A binding site built almost entirely from β-strand poses a mixed chemical problem: a partner has to cover nonpolar side chains, accommodate the charged ones among them, and satisfy any backbone groups that it buries. Here the site belonged to an angio-associated migratory cell-like protein from a fungus of uncertain classification, and the partner was a 79-residue minibinder. Structures and outcomes alike were computed rather than measured, so every statement about binding is a prediction from a modelled interface.

The target sequence, possibly a single domain of the protein, was: MPLAATGSVDGSIAIWDVSTLRLRHAVSHDDAVTKLQWHANTPLFTSVSADRTVRCWDGRTGAMRLQRSGHQDTILDLAVSRDGTRIVTASDDGTCLVFKGVEP

The starting binder was: MKKIKFKAGRNLEKIETLVALLLLPDDVEGERIIFNPDPDSISEDGKIIDVAVILPKRKKIIYITIFIEDDGTVTVEEL

The predicted pose of the binder on its target:
Amino acid sequence: MPLAATGSVDGSIAIWDVSTLRLRHAVSHDDAVTKLQWHANTPLFTSVSADRTVRCWDGRTGAMRLQRSGHQDTILDLAVSRDGTRIVTASDDGTCLVFKGVEP
Amino acid sequence: MKKIKFKAGRNLEKIETLVALLLLPDDVEGERIIFNPDPDSISEDGKIIDVAVILPKRKKIIYITIFIEDDGTVTVEEL
Repeated sequence: MPLAATGSVDGSIAIWDVSTLRLRHAVSHDDAVTKLQWHANTPLFTSVSADRTVRCWDGRTGAMRLQRSGHQDTILDLAVSRDGTRIVTASDDGTCLVFKGVEP
Repeated sequence: MKKIKFKAGRNLEKIETLVALLLLPDDVEGERIIFNPDPDSISEDGKIIDVAVILPKRKKIIYITIFIEDDGTVTVEEL
């Protein structure tokens, strides 16, 4: 899957075709994107943000597959299990949350 | 009994997310996990830290020790 994703301090996420260097999709958070991770062997990636949400995206279509909230401050990091079934986030609110992942 | 190893350096948020992902039980979904380091356990170089991992929904505390090596390798052992 020759896709890449880039997140920005303005909340924008660009999804690129690596082979052509063309922008395929533009999606967003409502504040700075702090971390982004592709789910292994899938076209899905998850992003976290200062907007305190976790969003999972389909890189082929730009569709949002999941949005979760619950953190009370900026989300600073995330980890996605190898099989994509579990997403863990760490926030400036001093806690981690664990979410069920998305079927590819 | 459980032991995991990964690269994270001193990035506490990454250590916490990976501990929660790799070491904690499969059934922690939906739980607000609290990492409570013991300040008296922190070695002088900050590379060895005892942490109580609090699972309030399950009313359980898991005790771990975090070892951080110079190359950024982190080892976590459940006590």

The binder's first helix lay across the target's strands, with T17, A20 and L21 converging on target V88. The loop after it ran past target R86, V98 and K100. The binder's second strand then paired with the target's backbone through I33, while its R32 formed a salt bridge with target D93. Every swap below was made in the binder, on the best design so far, called the parent sequence.

The first variant combined E16Q and I33L, and predicted binding was essentially unchanged. Binder position 16 only grazed target A90 and C96, whether acid or amide. Leucine at 33 kept the backbone hydrogen bond and packing with target C96 and also reached V98, while binder L21 gained a backbone hydrogen bond to target R86. These additions brought no clear benefit, and the parent sequence stayed.

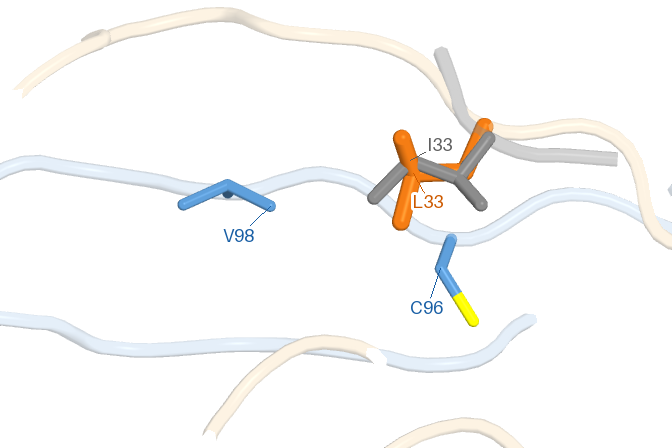
I33L beside target C96 and V98, with the old side chain in gray, the new one in orange and target residues in blue. Only one of the repeated predictions is pictured each time, with dashes for its possible hydrogen bonds; some don't hold up in repeat predictions, and the text doesn't count them.

E29D with F35T was predicted to be deleterious. Binder E29 had lain against target K100 and hydrogen-bonded to its backbone, and F35 had covered target C96. The model could not place the variant reliably, so its new contacts were unknown. Aspartate has a shorter reach and threonine much less nonpolar surface, and either loss could have mattered.

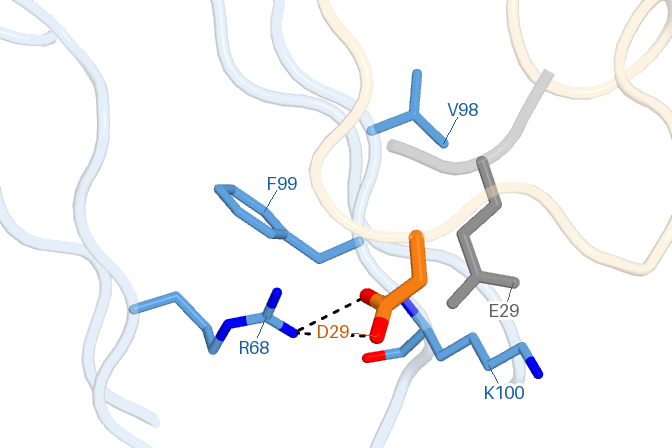
E29D near target V98, F99 and K100.

With L21I and E31R, predicted affinity decreased sharply, and no dependable complex emerged. Binder L21 had nestled among target A79, V80, S81, R86 and V88, whereas E31 had merely brushed C96 to V98. Isoleucine branches closer to the backbone and may have fitted that patch poorly, although the charge reversal at 31 could also have been responsible.

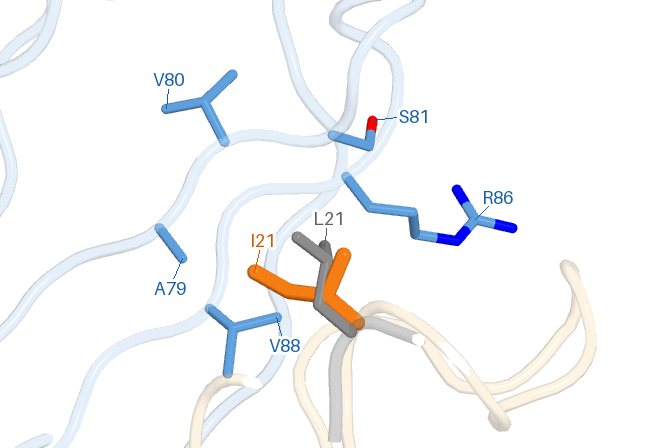
L21I among target A79, V80, S81, R86 and V88.

A variant carrying I33F and F35L was less likely to bind, by the model. Both original side chains had rested on target C96, and the swaps effectively moved the aromatic ring two places along the binder's strand. The resulting pose was uncertain, which suggested that shape mattered here as well as hydrophobicity.

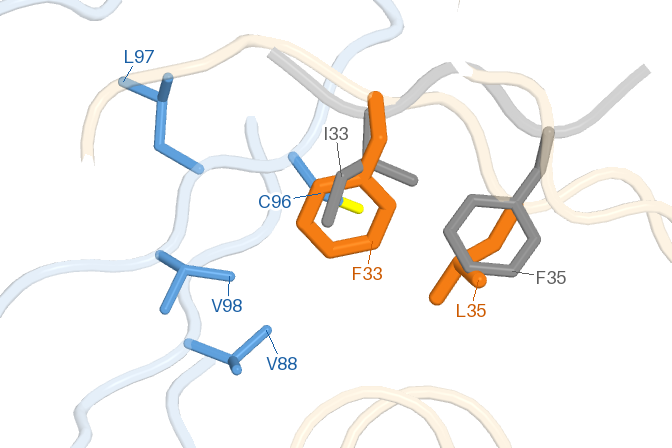
I33F and F35L with target V88, C96, L97 and V98.

Pairing E13M with R32S reduced predicted binding. Binder E13 had leaned on target L76 and A90. Besides its salt bridge, R32 had hydrogen-bonded to target T95 and the G70 backbone and lain along T95 and L97. Serine is too short to span that surface, a plausible cause, though the model gave no trustworthy arrangement to check.

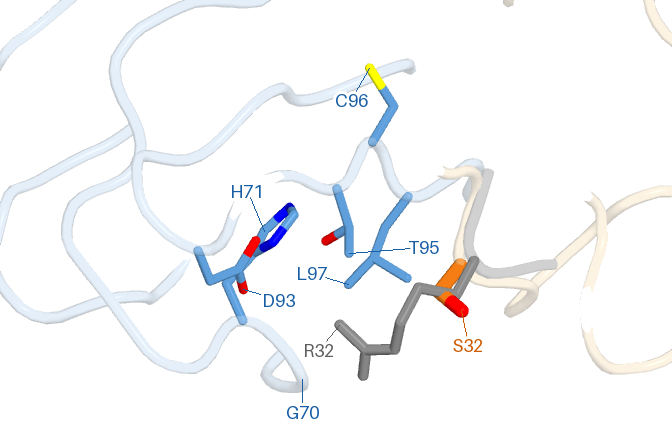
R32S near target G70, D93, T95 and L97.

V28I, R32V and I33W together were predicted to be strongly deleterious. In the parent sequence, V28 touched target V98, R32 supplied polar contacts, and I33 sat on C96. The variant stripped the polar end from 32 and put a bulky indole at 33, either of which might have disturbed the strand pairing. It could not be positioned with confidence.

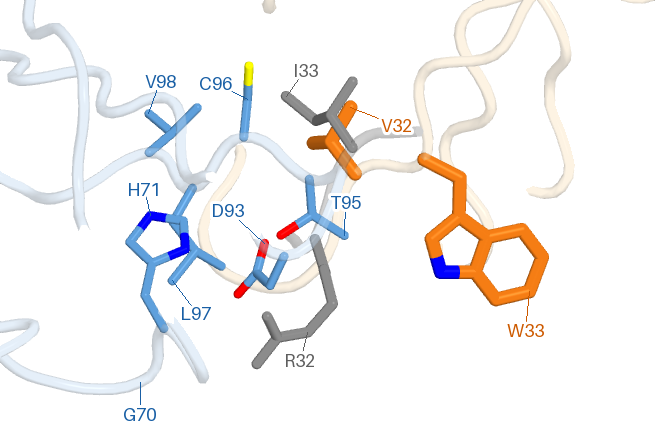
R32V and I33W near target D93, T95, C96 and V98, with the variant laid onto the earlier design's pose.

Next came E13P, L18M and D26E, and predicted binding improved. Proline at 13 met target A79, where glutamate had met L76 and A90. Methionine at 18 skimmed A79 just as leucine had, and E26 lost the backbone hydrogen bond that D26 had made to target R86. Elsewhere, binder T17 gained a hydrogen bond to target D77, and binder K14 no longer sat close to the like charge of target K35. Proline is often well tolerated near the start of a helix and may have helped to reseat this one, but no swap could be credited alone. All three entered the parent sequence.

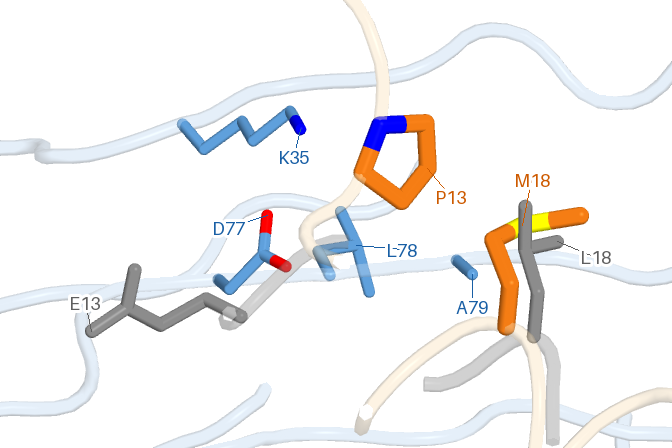
E13P and L18M near target K35, D77, L78 and A79, with the old binder laid onto the new pose.

The combination of E31D, I34D and F35L made binding far less likely, by the model, and left the pose unresolved. Binder E31 and I34 had made only glancing contact, the latter with target G94 and T95, while F35 had covered C96. Aspartate is a poor strand former, so two of them may have weakened the binder's own structure just as the ring was removed.

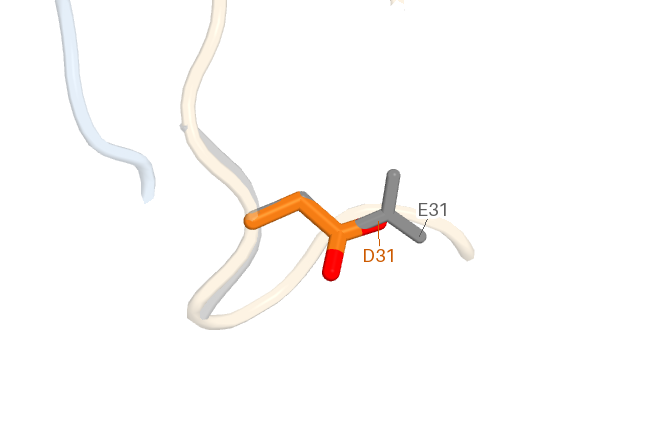
E31D, with no target residue close enough to be drawn.

Predicted affinity decreased with L12V, E26R and I33F. Binder position 12 remained peripheral to target K35, and R26 only grazed target T85 and R86, bringing a positive charge near another. F33 kept the backbone bond to target C96 and spread over V88, C96, L97 and V98, and binder P13 picked up target L78. However, binder F35 lost its hold on C96, so the larger ring may have displaced a neighbour.

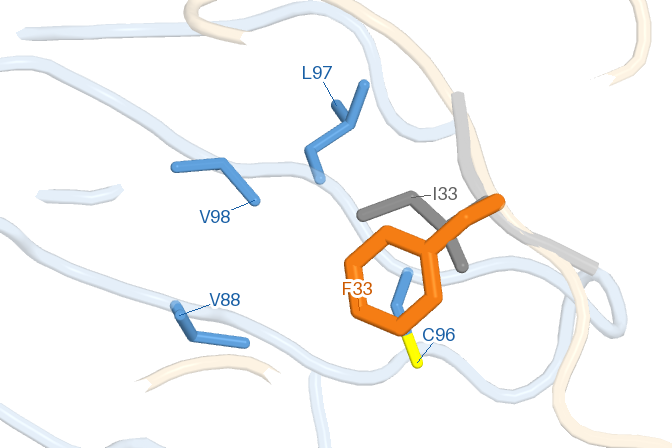
I33F against target V88, C96, L97 and V98.

L12F plus R32H was predicted to be neutral and was not carried forward. Phenylalanine at 12 stayed at the fringe of target K35. Histidine preserved arginine's hydrogen bond to the target G70 backbone and its contact with L97, and also lay against T95. Binder position 32 could apparently accept another polar side chain.

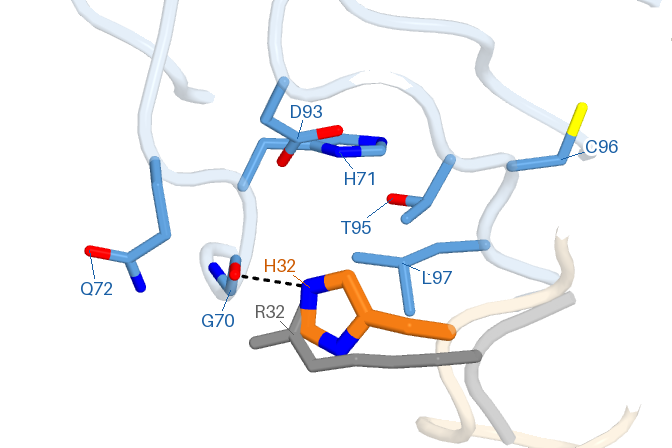
R32H near target G70, T95 and L97.

Introducing L12P and E29L greatly reduced predicted binding. Binder L12 had hardly touched the target, but E29 had rested on target F99 and K100 and hydrogen-bonded to the K100 backbone. A leucine side chain cannot make that bond, and a second proline beside P13 may have distorted the start of the helix. No reliable structure was available to separate these possibilities.

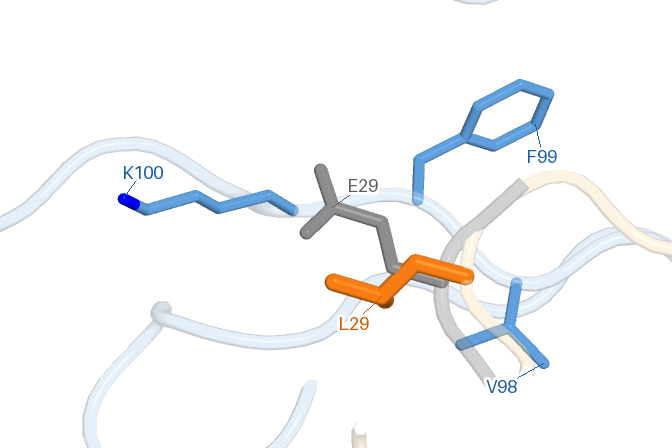
E29L beside target V98, F99 and K100.

For L12P, L21A and L24Y, the predicted effect was severely deleterious, with no settled binding mode. Alanine at 21 would have left much of the patch from target A79 to V88 uncovered. Binder L24 had made a backbone hydrogen bond to target R86, which tyrosine could in principle retain, and the proline at 12 was again a possible contributor.

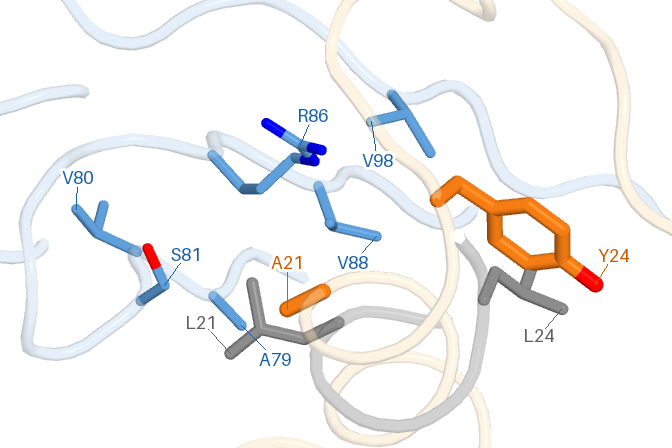
L21A and L24Y near target A79, S81, R86, V88 and V98.

Predicted affinity fell steeply when E31I accompanied R32I. Binder E31 had been marginal to the interface, while R32 had bonded to the target G70 backbone and lain on L97. Isoleucine generally suits strands, yet the model found no convincing placement, perhaps because this edge of the site needed polar side chains.

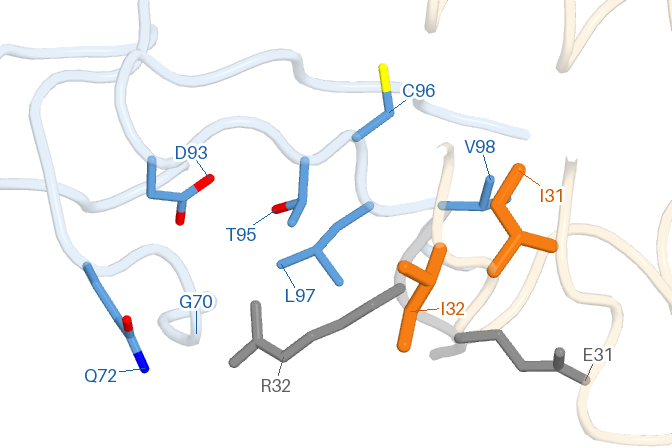
R32I and E31I near target G70, D93, T95 and L97, with the variant laid onto the earlier design's pose.

The E29S and I33R variant was much less likely to bind, by the model, and its orientation was uncertain. Serine probably could not match the reach of binder E29 to target F99 and K100. Arginine at 33 would have brought a charge next to target C96 and V98, where the backbones had paired.

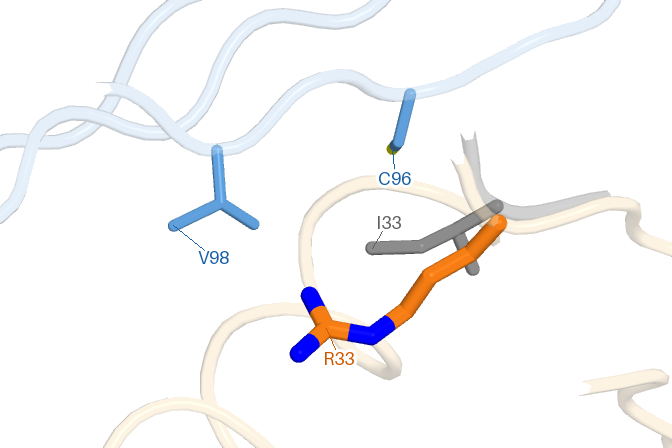
I33R beside target C96 and V98.

L12I, L21F and F35Y reduced predicted binding by a wide margin. Binder position 12 had been peripheral, but the other swaps enlarged side chains already in contact: L21 with the patch around target V88, and F35 with target C96. Crowding was a reasonable guess, although the complex was too poorly defined to show it.

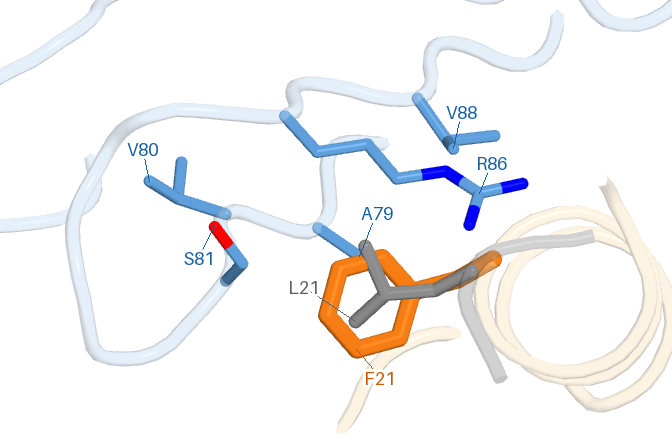
L21F among target A79, V80, S81, R86 and V88.

K14Y with V28L was predicted to be beneficial. Tyrosine lay against target D77 as lysine had, though without the backbone hydrogen bond, and L28 touched target V98 more lightly than valine had. Binder N11 took over from T17 in hydrogen bonding to D77, and E26 settled against target R86 while binder P25 lost its backbone bond to it. Removing a positive charge from the vicinity of target K35 may have helped, but these mixed changes did not clearly explain the gain. Both swaps joined the parent sequence.

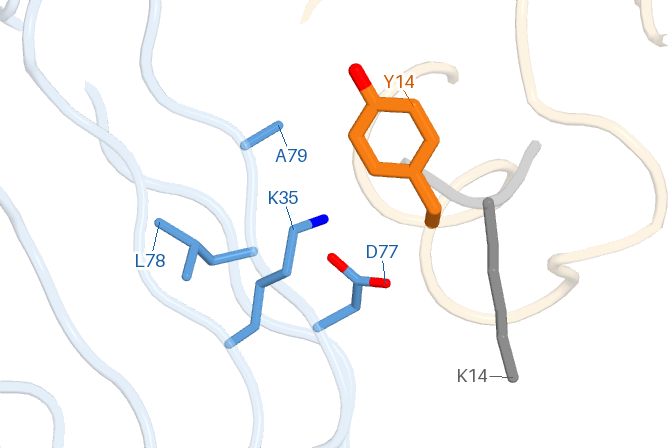
K14Y near target K35, D77, L78 and A79.

Combining L21F, E29D and R32L caused a large decrease in predicted affinity. Binder L21 had been seated on target A79, S81, R86 and V88, E29 on K100, and R32 was again bridging to D93. A bulkier ring, a shorter acid and a lost charge arrived together, and without a credible pose none could be singled out.

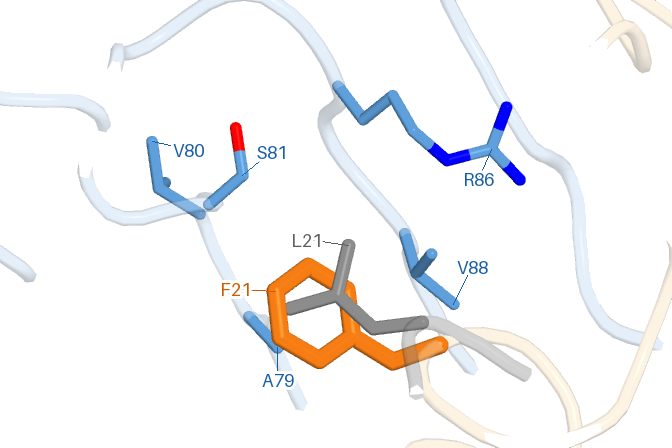
L21F with target A79, V80, S81, R86 and V88.

With V19T and R32K, the binder became more likely to bind, by the model. Neither valine nor threonine at 19 made steady contact with the target. Lysine at 32 kept the contact with target T95 but gave up those with G70, D93 and L97, so the salt bridge was evidently dispensable. Meanwhile binder M18 settled onto target A79, and binder G30 regained a backbone hydrogen bond with target V98. Better seating of the helix and loop might have outweighed the losses. The pair was carried forward.

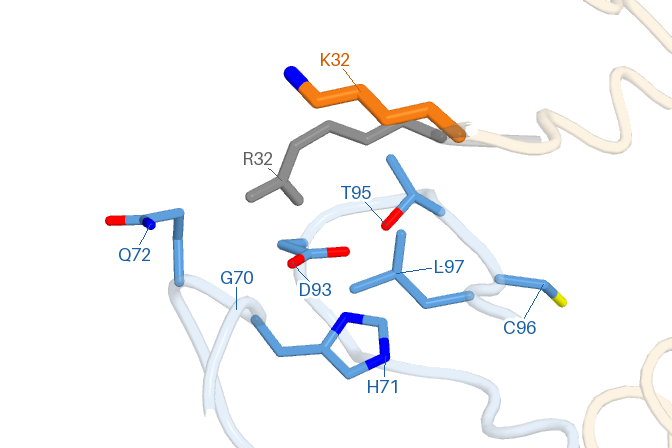
R32K near target G70, D93, T95 and L97.

L28I, K32E and I33E left predicted binding markedly reduced, and the model could not locate the binder with any certainty. Binder L28 had only skimmed target V98, whereas K32 had rested on T95 and I33 on C96. Glutamate at 32 could have been repelled by target D93, and at 33 it would have put a charge on a nonpolar contact.

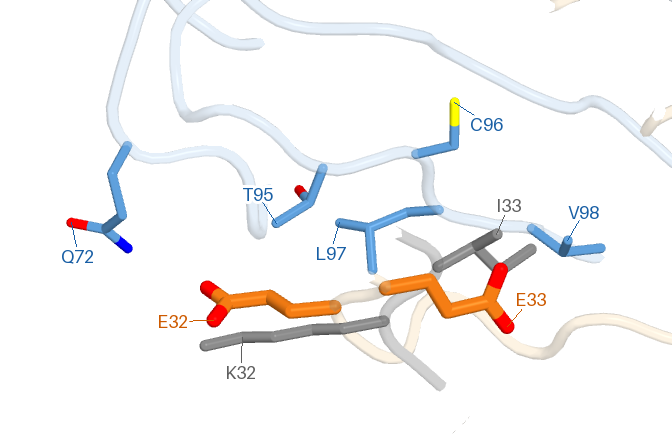
I33E and K32E near target T95, C96, L97 and V98, with the variant laid onto the earlier design's pose.

The best design overall therefore carried E13P, K14Y, L18M, V19T, D26E, V28L and R32K. Its predicted binding was greatly improved over the start, and its interface was modelled with confidence.

Its sequence was: MKKIKFKAGRNLPYIETMTALLLLPEDLEGEKIIFNPDPDSISEDGKIIDVAVILPKRKKIIYITIFIEDDGTVTVEEL

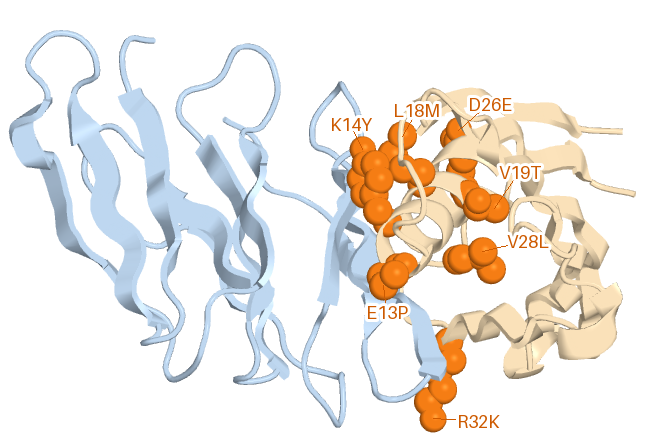
The whole final complex, with the target in pale blue, the binder in pale orange and side chains that differ from the start as orange spheres.

Because swaps always came in groups, the lessons for single positions remained inferences. The predictions favored a helix presenting compact T17 and A20 to target V88, with leucine at 21 filling the patch formed by target A79, V80, S81, R86 and V88. Every variant that shrank, enlarged or rebranched that leucine fared much worse. Around this core, the favored binder placed P13 on target L76, M18 on A79, and uncharged N11 and Y14 at D77. In its loop, glutamate at 26 formed a salt bridge with target R86, and glutamate at 29 lay against K100.

Along the strand, the predictions favored backbone pairing of binder G30 with target V98 and of binder residue 33 with target C96. That called for isoleucine or leucine at 33, supported by phenylalanine at 35, and for lysine, arginine or histidine at 32 beside target T95. They argued against aromatic or charged residues at 33, against short, aliphatic or acidic ones at 32, and against proline at 12 or replacing E29, E31 or F35.